# Recognition of Kribbella YbaB by a helical minibinder

A lone tryptophan stood out in the binding site on YbaB, a DNA-binding protein from Kribbella, amid helices bearing both nonpolar and charged side chains. An 86-residue minibinder was varied against this surface, with each round of replacements made on the running best. All structures and effects on binding were computed rather than measured.

Target sequence: MRNPGTAGTGRLADIEKLEREIRQAQQAIDETTGTAESAANLIQATVTGRGRLTKLVLDERVYDELAPEALAEEIVRAVDAARERAEQSALDTWAAALPTAPVPDGNDPEFGPLLAEMRRMRAAGDAGQRR

Starting binder sequence: SMEEVVEVLDAYLEKNRDKIVDVLKNEFGVDVSSPEKFEELKNKVKEELRKEGINFDVDEYGPEFLSTYIGIVAGMLIYLVIQELN

Predicted complex (target, then binder):
Amino acid sequence: MRNPGTAGTGRLADIEKLEREIRQAQQAIDETTGTAESAANLIQATVTGRGRLTKLVLDERVYDELAPEALAEEIVRAVDAARERAEQSALDTWAAALPTAPVPDGNDPEFGPLLAEMRRMRAAGDAGQRR
Amino acid sequence: SMEEVVEVLDAYLEKNRDKIVDVLKNEFGVDVSSPEKFEELKNKVKEELRKEGINFDVDEYGPEFLSTYIGIVAGMLIYLVIQELN
């Protein structure tokens, strides 16, 4: 049983909640996929949100319809399209899982979260002082 | 482990030293620009991390999420430390 009675543990509880939310978002992104097809649907590829190819389905007619070089080109095309879809799914998953968390600043993505948190805590402290 | 978290936090603070110094001076009225004062800040922040009991498995996070998480944690800890200085 967690000790809820100390002021330090209140902040620890907030940090633990944030950690769970970030971990859940990362797990959800790892489970998202993008699927795309090429060669008139004779070739299907599935890529994860992390860019890993996990499934490649070749219709049995593919060897009759495509020379080896054309087959390779169409496989690459399906994988690239699947990757693009997986990237979009990952972005959508991040936005859905963390709607209120600081979004990485495009100018300074490593420092932005620190600055946003310090400003948030100051604002919360200022509101308490006004009361 | 706690020691791995402390090392990640220390590396983050050092990598962002100039920006932290600027923000503390310009927005929070705290001057830690001297090497001794910044090292003191880092040590107090690491002590606060241990005091709060913040520990997580560094390897469970991808790099983007780890950077975001450690940045938020660092911001919280720095704020707590500078409130004790005032």

## Round 1: N16->H

Binder N16, in helix 1, rested against target F111. The predicted verdict on histidine was neutral for binding, and the replacement was not kept. It retained that contact and hydrogen-bonded to target E110, but binder K15 lost its packing there, perhaps cancelling the gain.

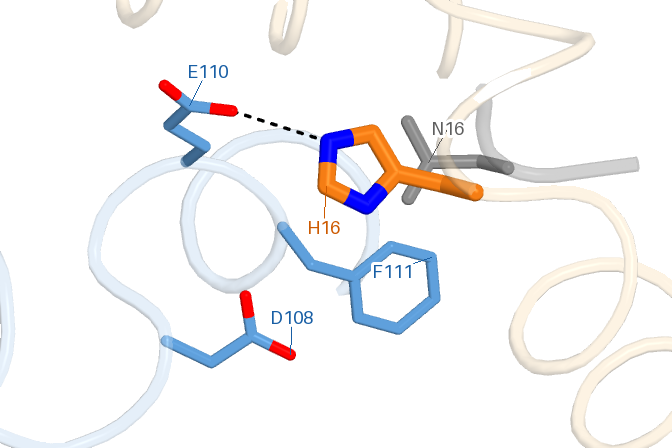
N16->H near target D108, E110 and F111, with the old side chain gray, the new one orange and target residues blue. In every panel, a dashed line is a polar contact in that particular model; some don't hold up in repeat predictions, and the text doesn't count them.

## Round 2: M76->R

Binder M76, in helix 3, touched target I15 and M121. With arginine, the modelled complex seemed about as tightly bound, so methionine stayed. Arginine formed a salt bridge with target E117 and a hydrogen bond to the backbone of target D14, gains possibly offset by the like charge of target R120.

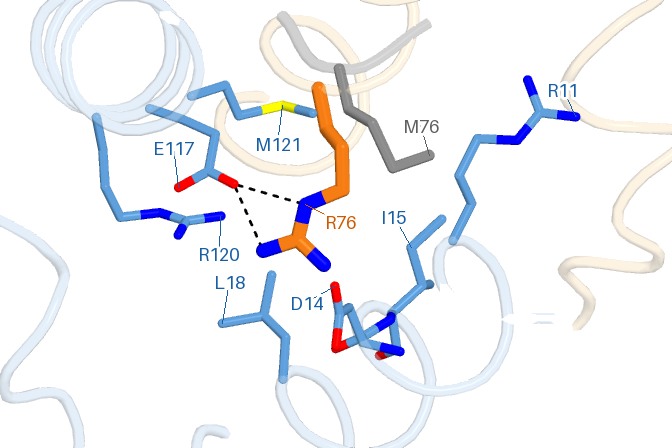
M76->R among target D14, I15, E117, R120 and M121.

## Round 3: Y61->N, A74->W, G75->Y and L80->Q

Binder loop residue Y61 touched target I22. In helix 3, A74 grazed target L114, G75 grazed target L114, E117 and M118, and L80 met target R11 and M121. Following these replacements, the binder was expected to bind far less tightly, and all were dropped. It could not be placed reliably, so crowding by the new rings remained only a conjecture.

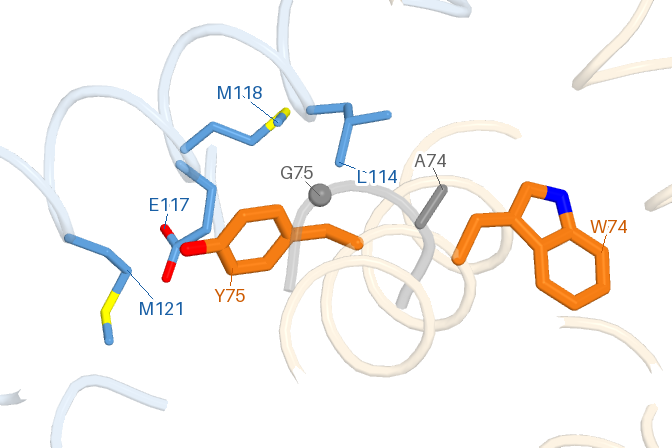
G75->Y and A74->W beside target L114, E117, M118 and M121.

## Round 4: V23->M

Binder V23, in helix 1, lay against target F111 and L115. Per the model, methionine probably left recognition intact, and it was not adopted. It exchanged target L115 for M118, apparently an even trade of nonpolar partners.

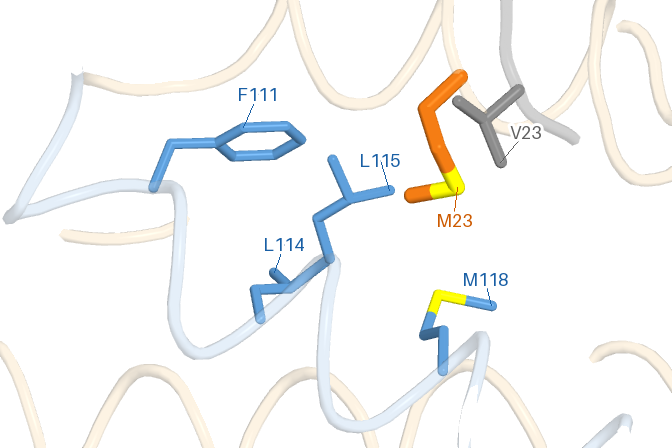
V23->M near target F111, L115 and M118.

## Round 5: A74->M

Binder A74 only brushed target L114. Methionine was predicted to be neutral for binding and was set aside. It engaged that leucine more fully, but among other shifts binder I20 lost the same partner and binder F65 left target I29 and W94, suggesting that packing had merely been redistributed.

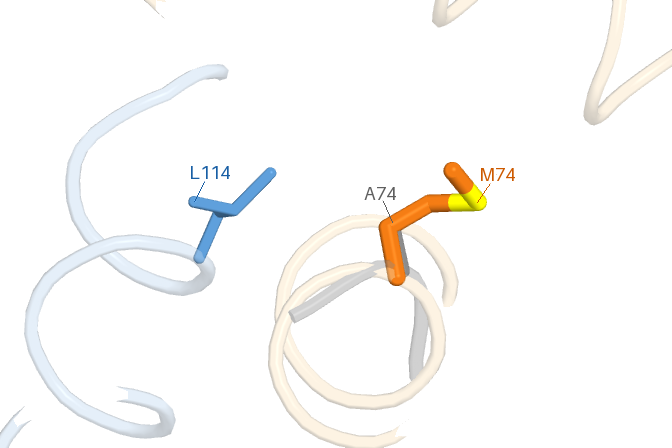
A74->M beside target L114.

## Round 6: I78->L

Binder I78, in helix 3, contacted target M118. With leucine, the computed complex seemed just as tightly bound, and isoleucine remained. Leucine also reached target L114, but either isomer apparently covered this nonpolar patch adequately.

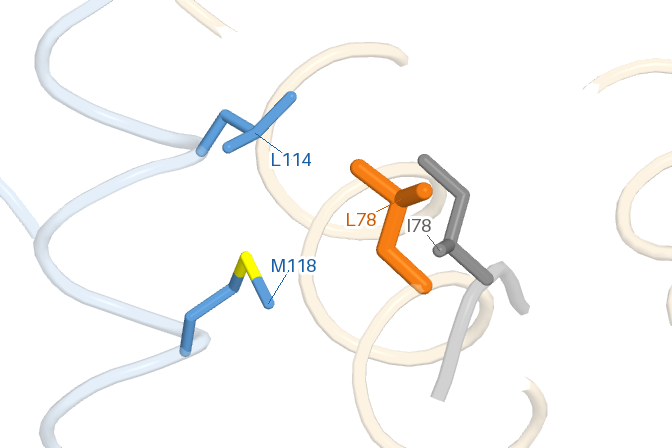
I78->L with target L114 and M118.

## Round 7: T68->V

Binder T68, in helix 3, sat against target P113. Following the replacement, the binder was expected to hold about as tightly as the running best, which stood unchanged. Valine added contact with target W94, but swapping a hydroxyl for a methyl probably altered the fit little.

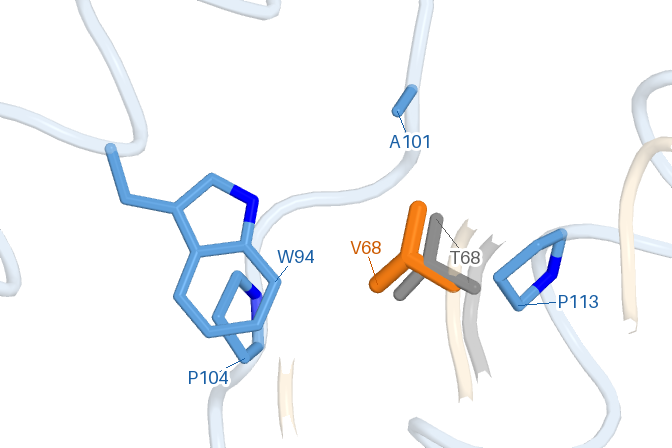
T68->V near target W94, P104 and P113.

## Round 8: Y61->F

Binder Y61 leaned on target I22 from the loop before helix 3. Per the model, phenylalanine probably enhanced recognition, and it entered the running best. The ring met target E19, I22 and R23, while binder M76 reached target R11. Shedding the hydroxyl may have made the ring easier to bury against the hydrocarbon portions of its neighbors.

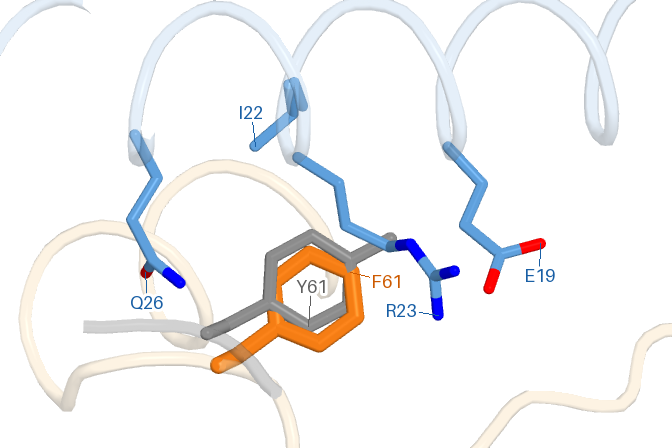
Y61->F beside target E19, I22, R23 and Q26.

## Round 9: F56->K, E60->Y, T68->G and G75->H

In the binder's loop, F56 touched target E19, while E60 formed a salt bridge with target R23 and a backbone hydrogen bond to target Q26. Binder T68 met target W94 and P113, and binder G75 skimmed target L114, E117 and M118.

The predicted verdict was strongly destabilizing for binding, and the set was discarded. No dependable arrangement emerged to explain it. A lost salt bridge, a helix loosened by glycine or bulk at position 75 could each have contributed.

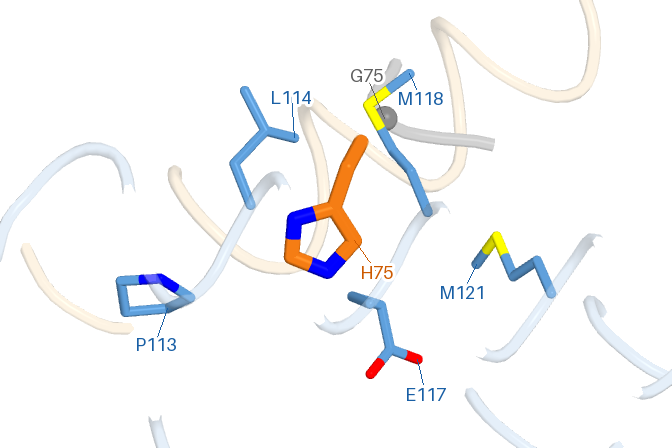
G75->H near target L114, E117, M118 and M121.

## Round 10: T68->V

In the design carrying F61, binder T68 already touched target W94 and P113. With valine, the modelled complex seemed no more or less tightly bound, so threonine stayed. The partners were unchanged, again suggesting that the hydroxyl mattered little.

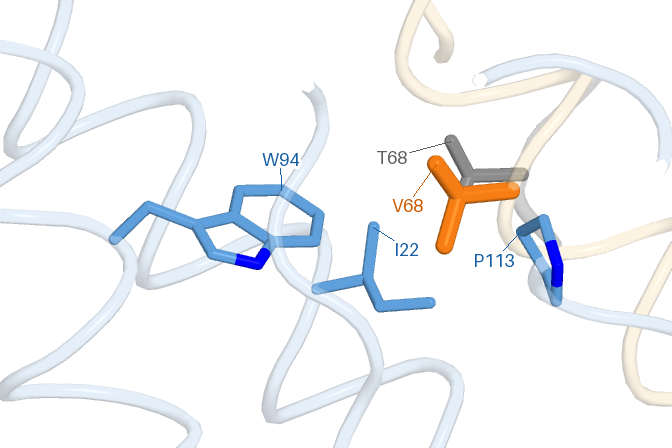
T68->V with target I22, W94 and P113.

## Round 11: F65->Q, T68->V, Y69->L and M76->A

Along binder helix 3, F65 contacted target I22, Q26, I29 and W94, and T68 met target W94 and P113. Binder Y69 covered target L18, E19 and I22, and binder M76 touched target R11, I15 and M121.

Following these replacements, binding was predicted to be far weaker, and the variant was rejected. Its placement was too uncertain to interpret. Removing so much nonpolar surface from one helical face was a plausible cause, though no single replacement could be blamed.

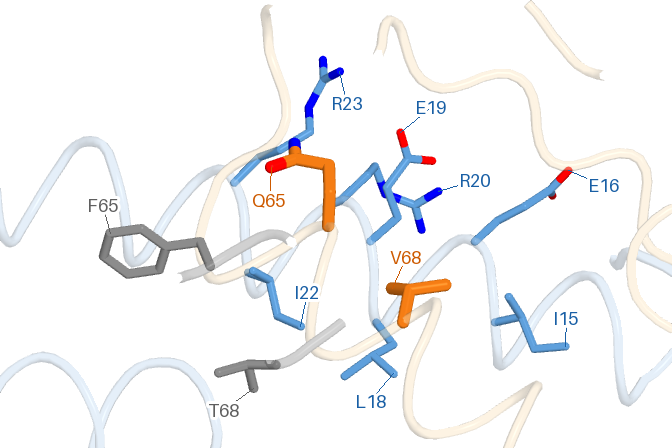
F65->Q and T68->V, with the variant laid onto the earlier design's pose, near target I15, L18, E19 and I22.

## Round 12: Y69->L

Binder Y69, lying across target L18, E19 and I22, was now replaced alone. Per the model, leucine probably improved recognition, and it was carried forward. It contacted target W94 instead, suggesting that the smaller side chain let the binder settle differently against the indole ring. The predicted loss in round 11 therefore seemed to require the accompanying replacements.

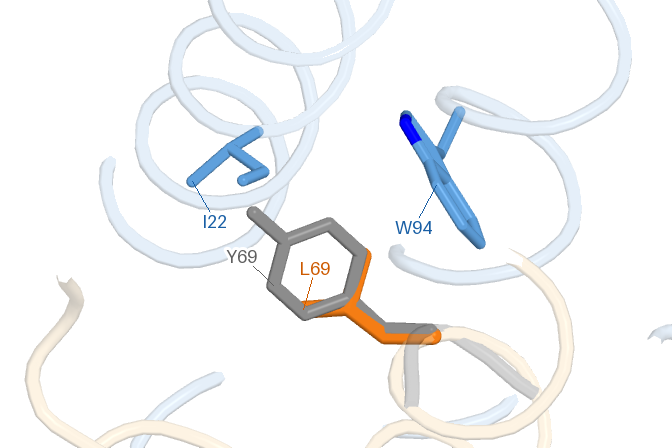
Y69->L, with the old binder laid onto the new pose, beside target I22 and W94.

## Round 13: M76->R

Binder M76 by now nestled among target D14, I15, L18 and M121. The computed verdict on arginine was destabilizing for binding, and methionine was retained. Arginine again paired with target E117 close to R120, but gave up target D14 and L18. Methionine was better enclosed than in round 2, which may have made it costlier to replace.

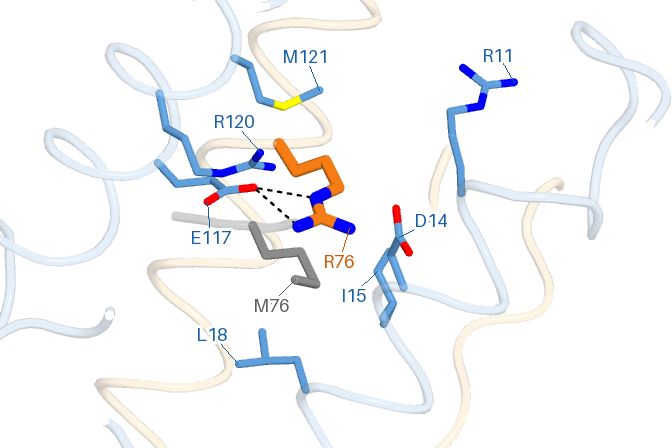
M76->R among target D14, L18, E117, R120 and M121.

## Round 14: E64->K

Binder E64, in helix 3, made a backbone hydrogen bond to target E87, with their negative charges close together. With lysine, the modelled complex seemed more tightly bound, and this became the running best. Lysine kept the backbone bond, lay along target E87 and L91, and hydrogen-bonded to target Q88. Relief of charge repulsion probably contributed.

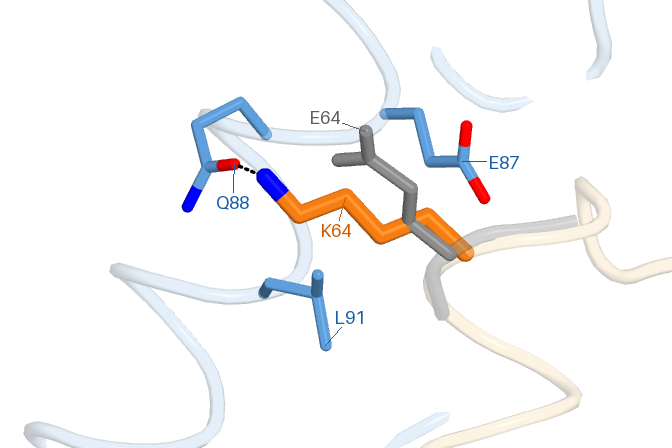
E64->K beside target E87, Q88 and L91.

## Round 15: N16->H

Binder N16 still rested on target F111. Following the replacement, predicted binding roughly matched that of the running best, which kept asparagine. Histidine again hydrogen-bonded to target E110 as binder K15 lost its packing there, apparently repeating the earlier trade.

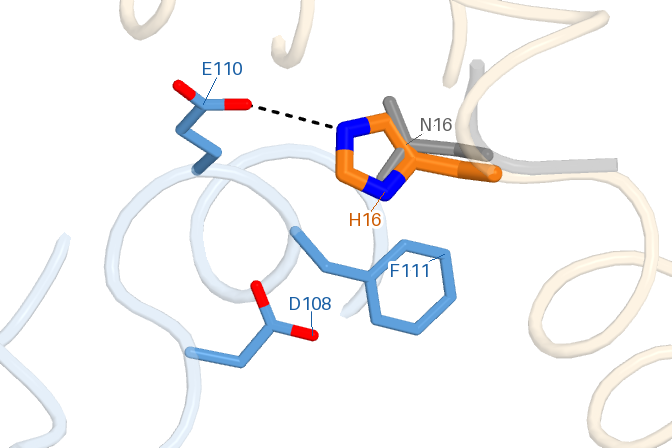
N16->H near target D108, E110 and F111.

## Round 16: L80->T

Binder L80 spanned target R11 and M121. Per the model, threonine probably impaired recognition severely, and leucine stayed. Threonine reached only target R11, and farther away binder K64 lost its hydrogen bond to target Q88. A short, polar side chain less suited to helices may have uncovered the target methionine and unsettled helix 3.

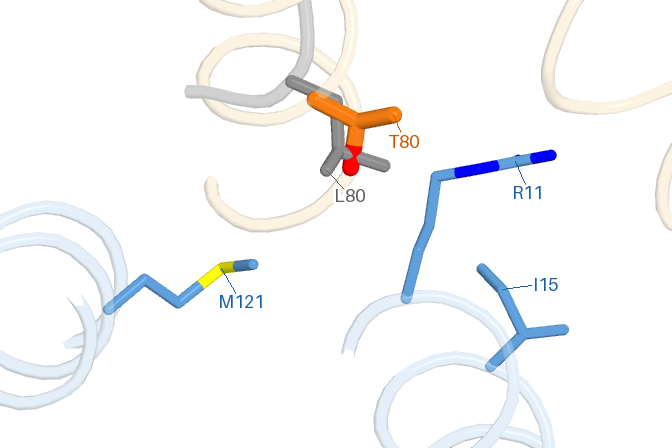
L80->T with target R11, I15 and M121.

## Round 17: T68->V, I72->L, V73->I and M76->R

Binder T68 touched target L91 and P113, and binder I72 met target W94, P102 and E117. Binder V73 contacted target L18, while binder M76 lay among target D14, I15, L18 and M121. The predicted verdict was stabilizing for binding, and all four replacements were kept.

Valine added target P104, leucine released target P102, and isoleucine gained target I22. Arginine held target L18 and M121, hydrogen-bonded to the backbone of target D14, and formed salt bridges with target E21 and E117, despite the nearby positive charges of target K17 and R120. The neighboring replacements may have positioned it to reach both glutamates, but their separate contributions were not resolved.

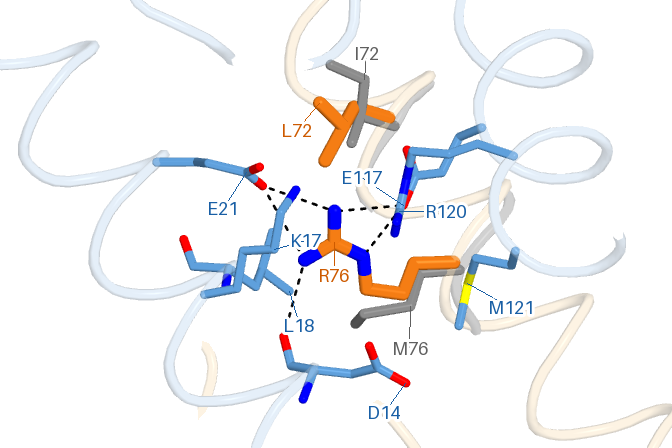
M76->R and I72->L among target D14, K17, L18, E21, E117 and R120.

## The resulting design

The overall best carried Y61->F, E64->K, T68->V, Y69->L, I72->L, V73->I and M76->R. It was predicted to bind far better than the starting design, through a confidently modelled interface.

Final binder sequence: SMEEVVEVLDAYLEKNRDKIVDVLKNEFGVDVSSPEKFEELKNKVKEELRKEGINFDVDEFGPKFLSVLIGLIAGRLIYLVIQELN

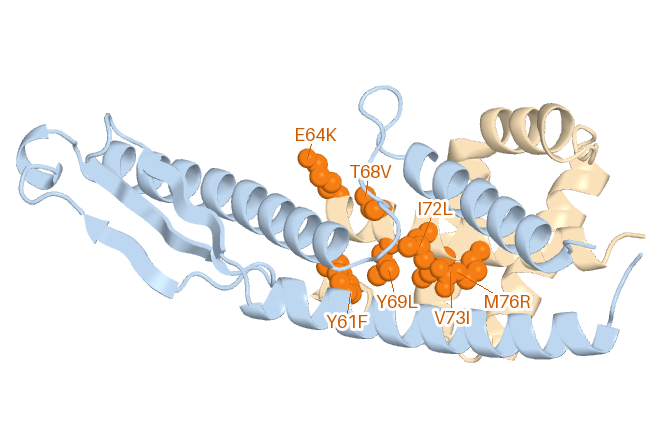
The whole final complex, with the target pale blue, the binder pale orange and side chains that differ from the start as orange spheres.

## What the target asked of a binder

The predictions favored a largely nonpolar face on helix 3 and the preceding loop. Binder F61 and F65 ended against target A25 and I29, binder F65, L69 and L72 gathered around target W94, and binder I73 covered target L18 and I22. Single replacements supported phenylalanine over tyrosine at position 61, leucine over tyrosine at 69, and leucine over threonine at 80, beside target M121.

Binder helix 1 supplied nonpolar contacts to target F111, L114, L115 and M118, flanked by lysines facing target D108 and E110 and a glutamate facing target R119 and R122. On helix 3, the predictions preferred lysine to glutamate at position 64, near target E87. Arginine at 76 appeared in an improved design only alongside neighboring replacements, where it bridged target E21 and E117.

The predictions argued against a short polar residue at binder position 80. Less certainly, because the evidence came from combined replacements, they also disfavored bulky rings at position 75 and the joint loss of large nonpolar side chains at 65 and 76.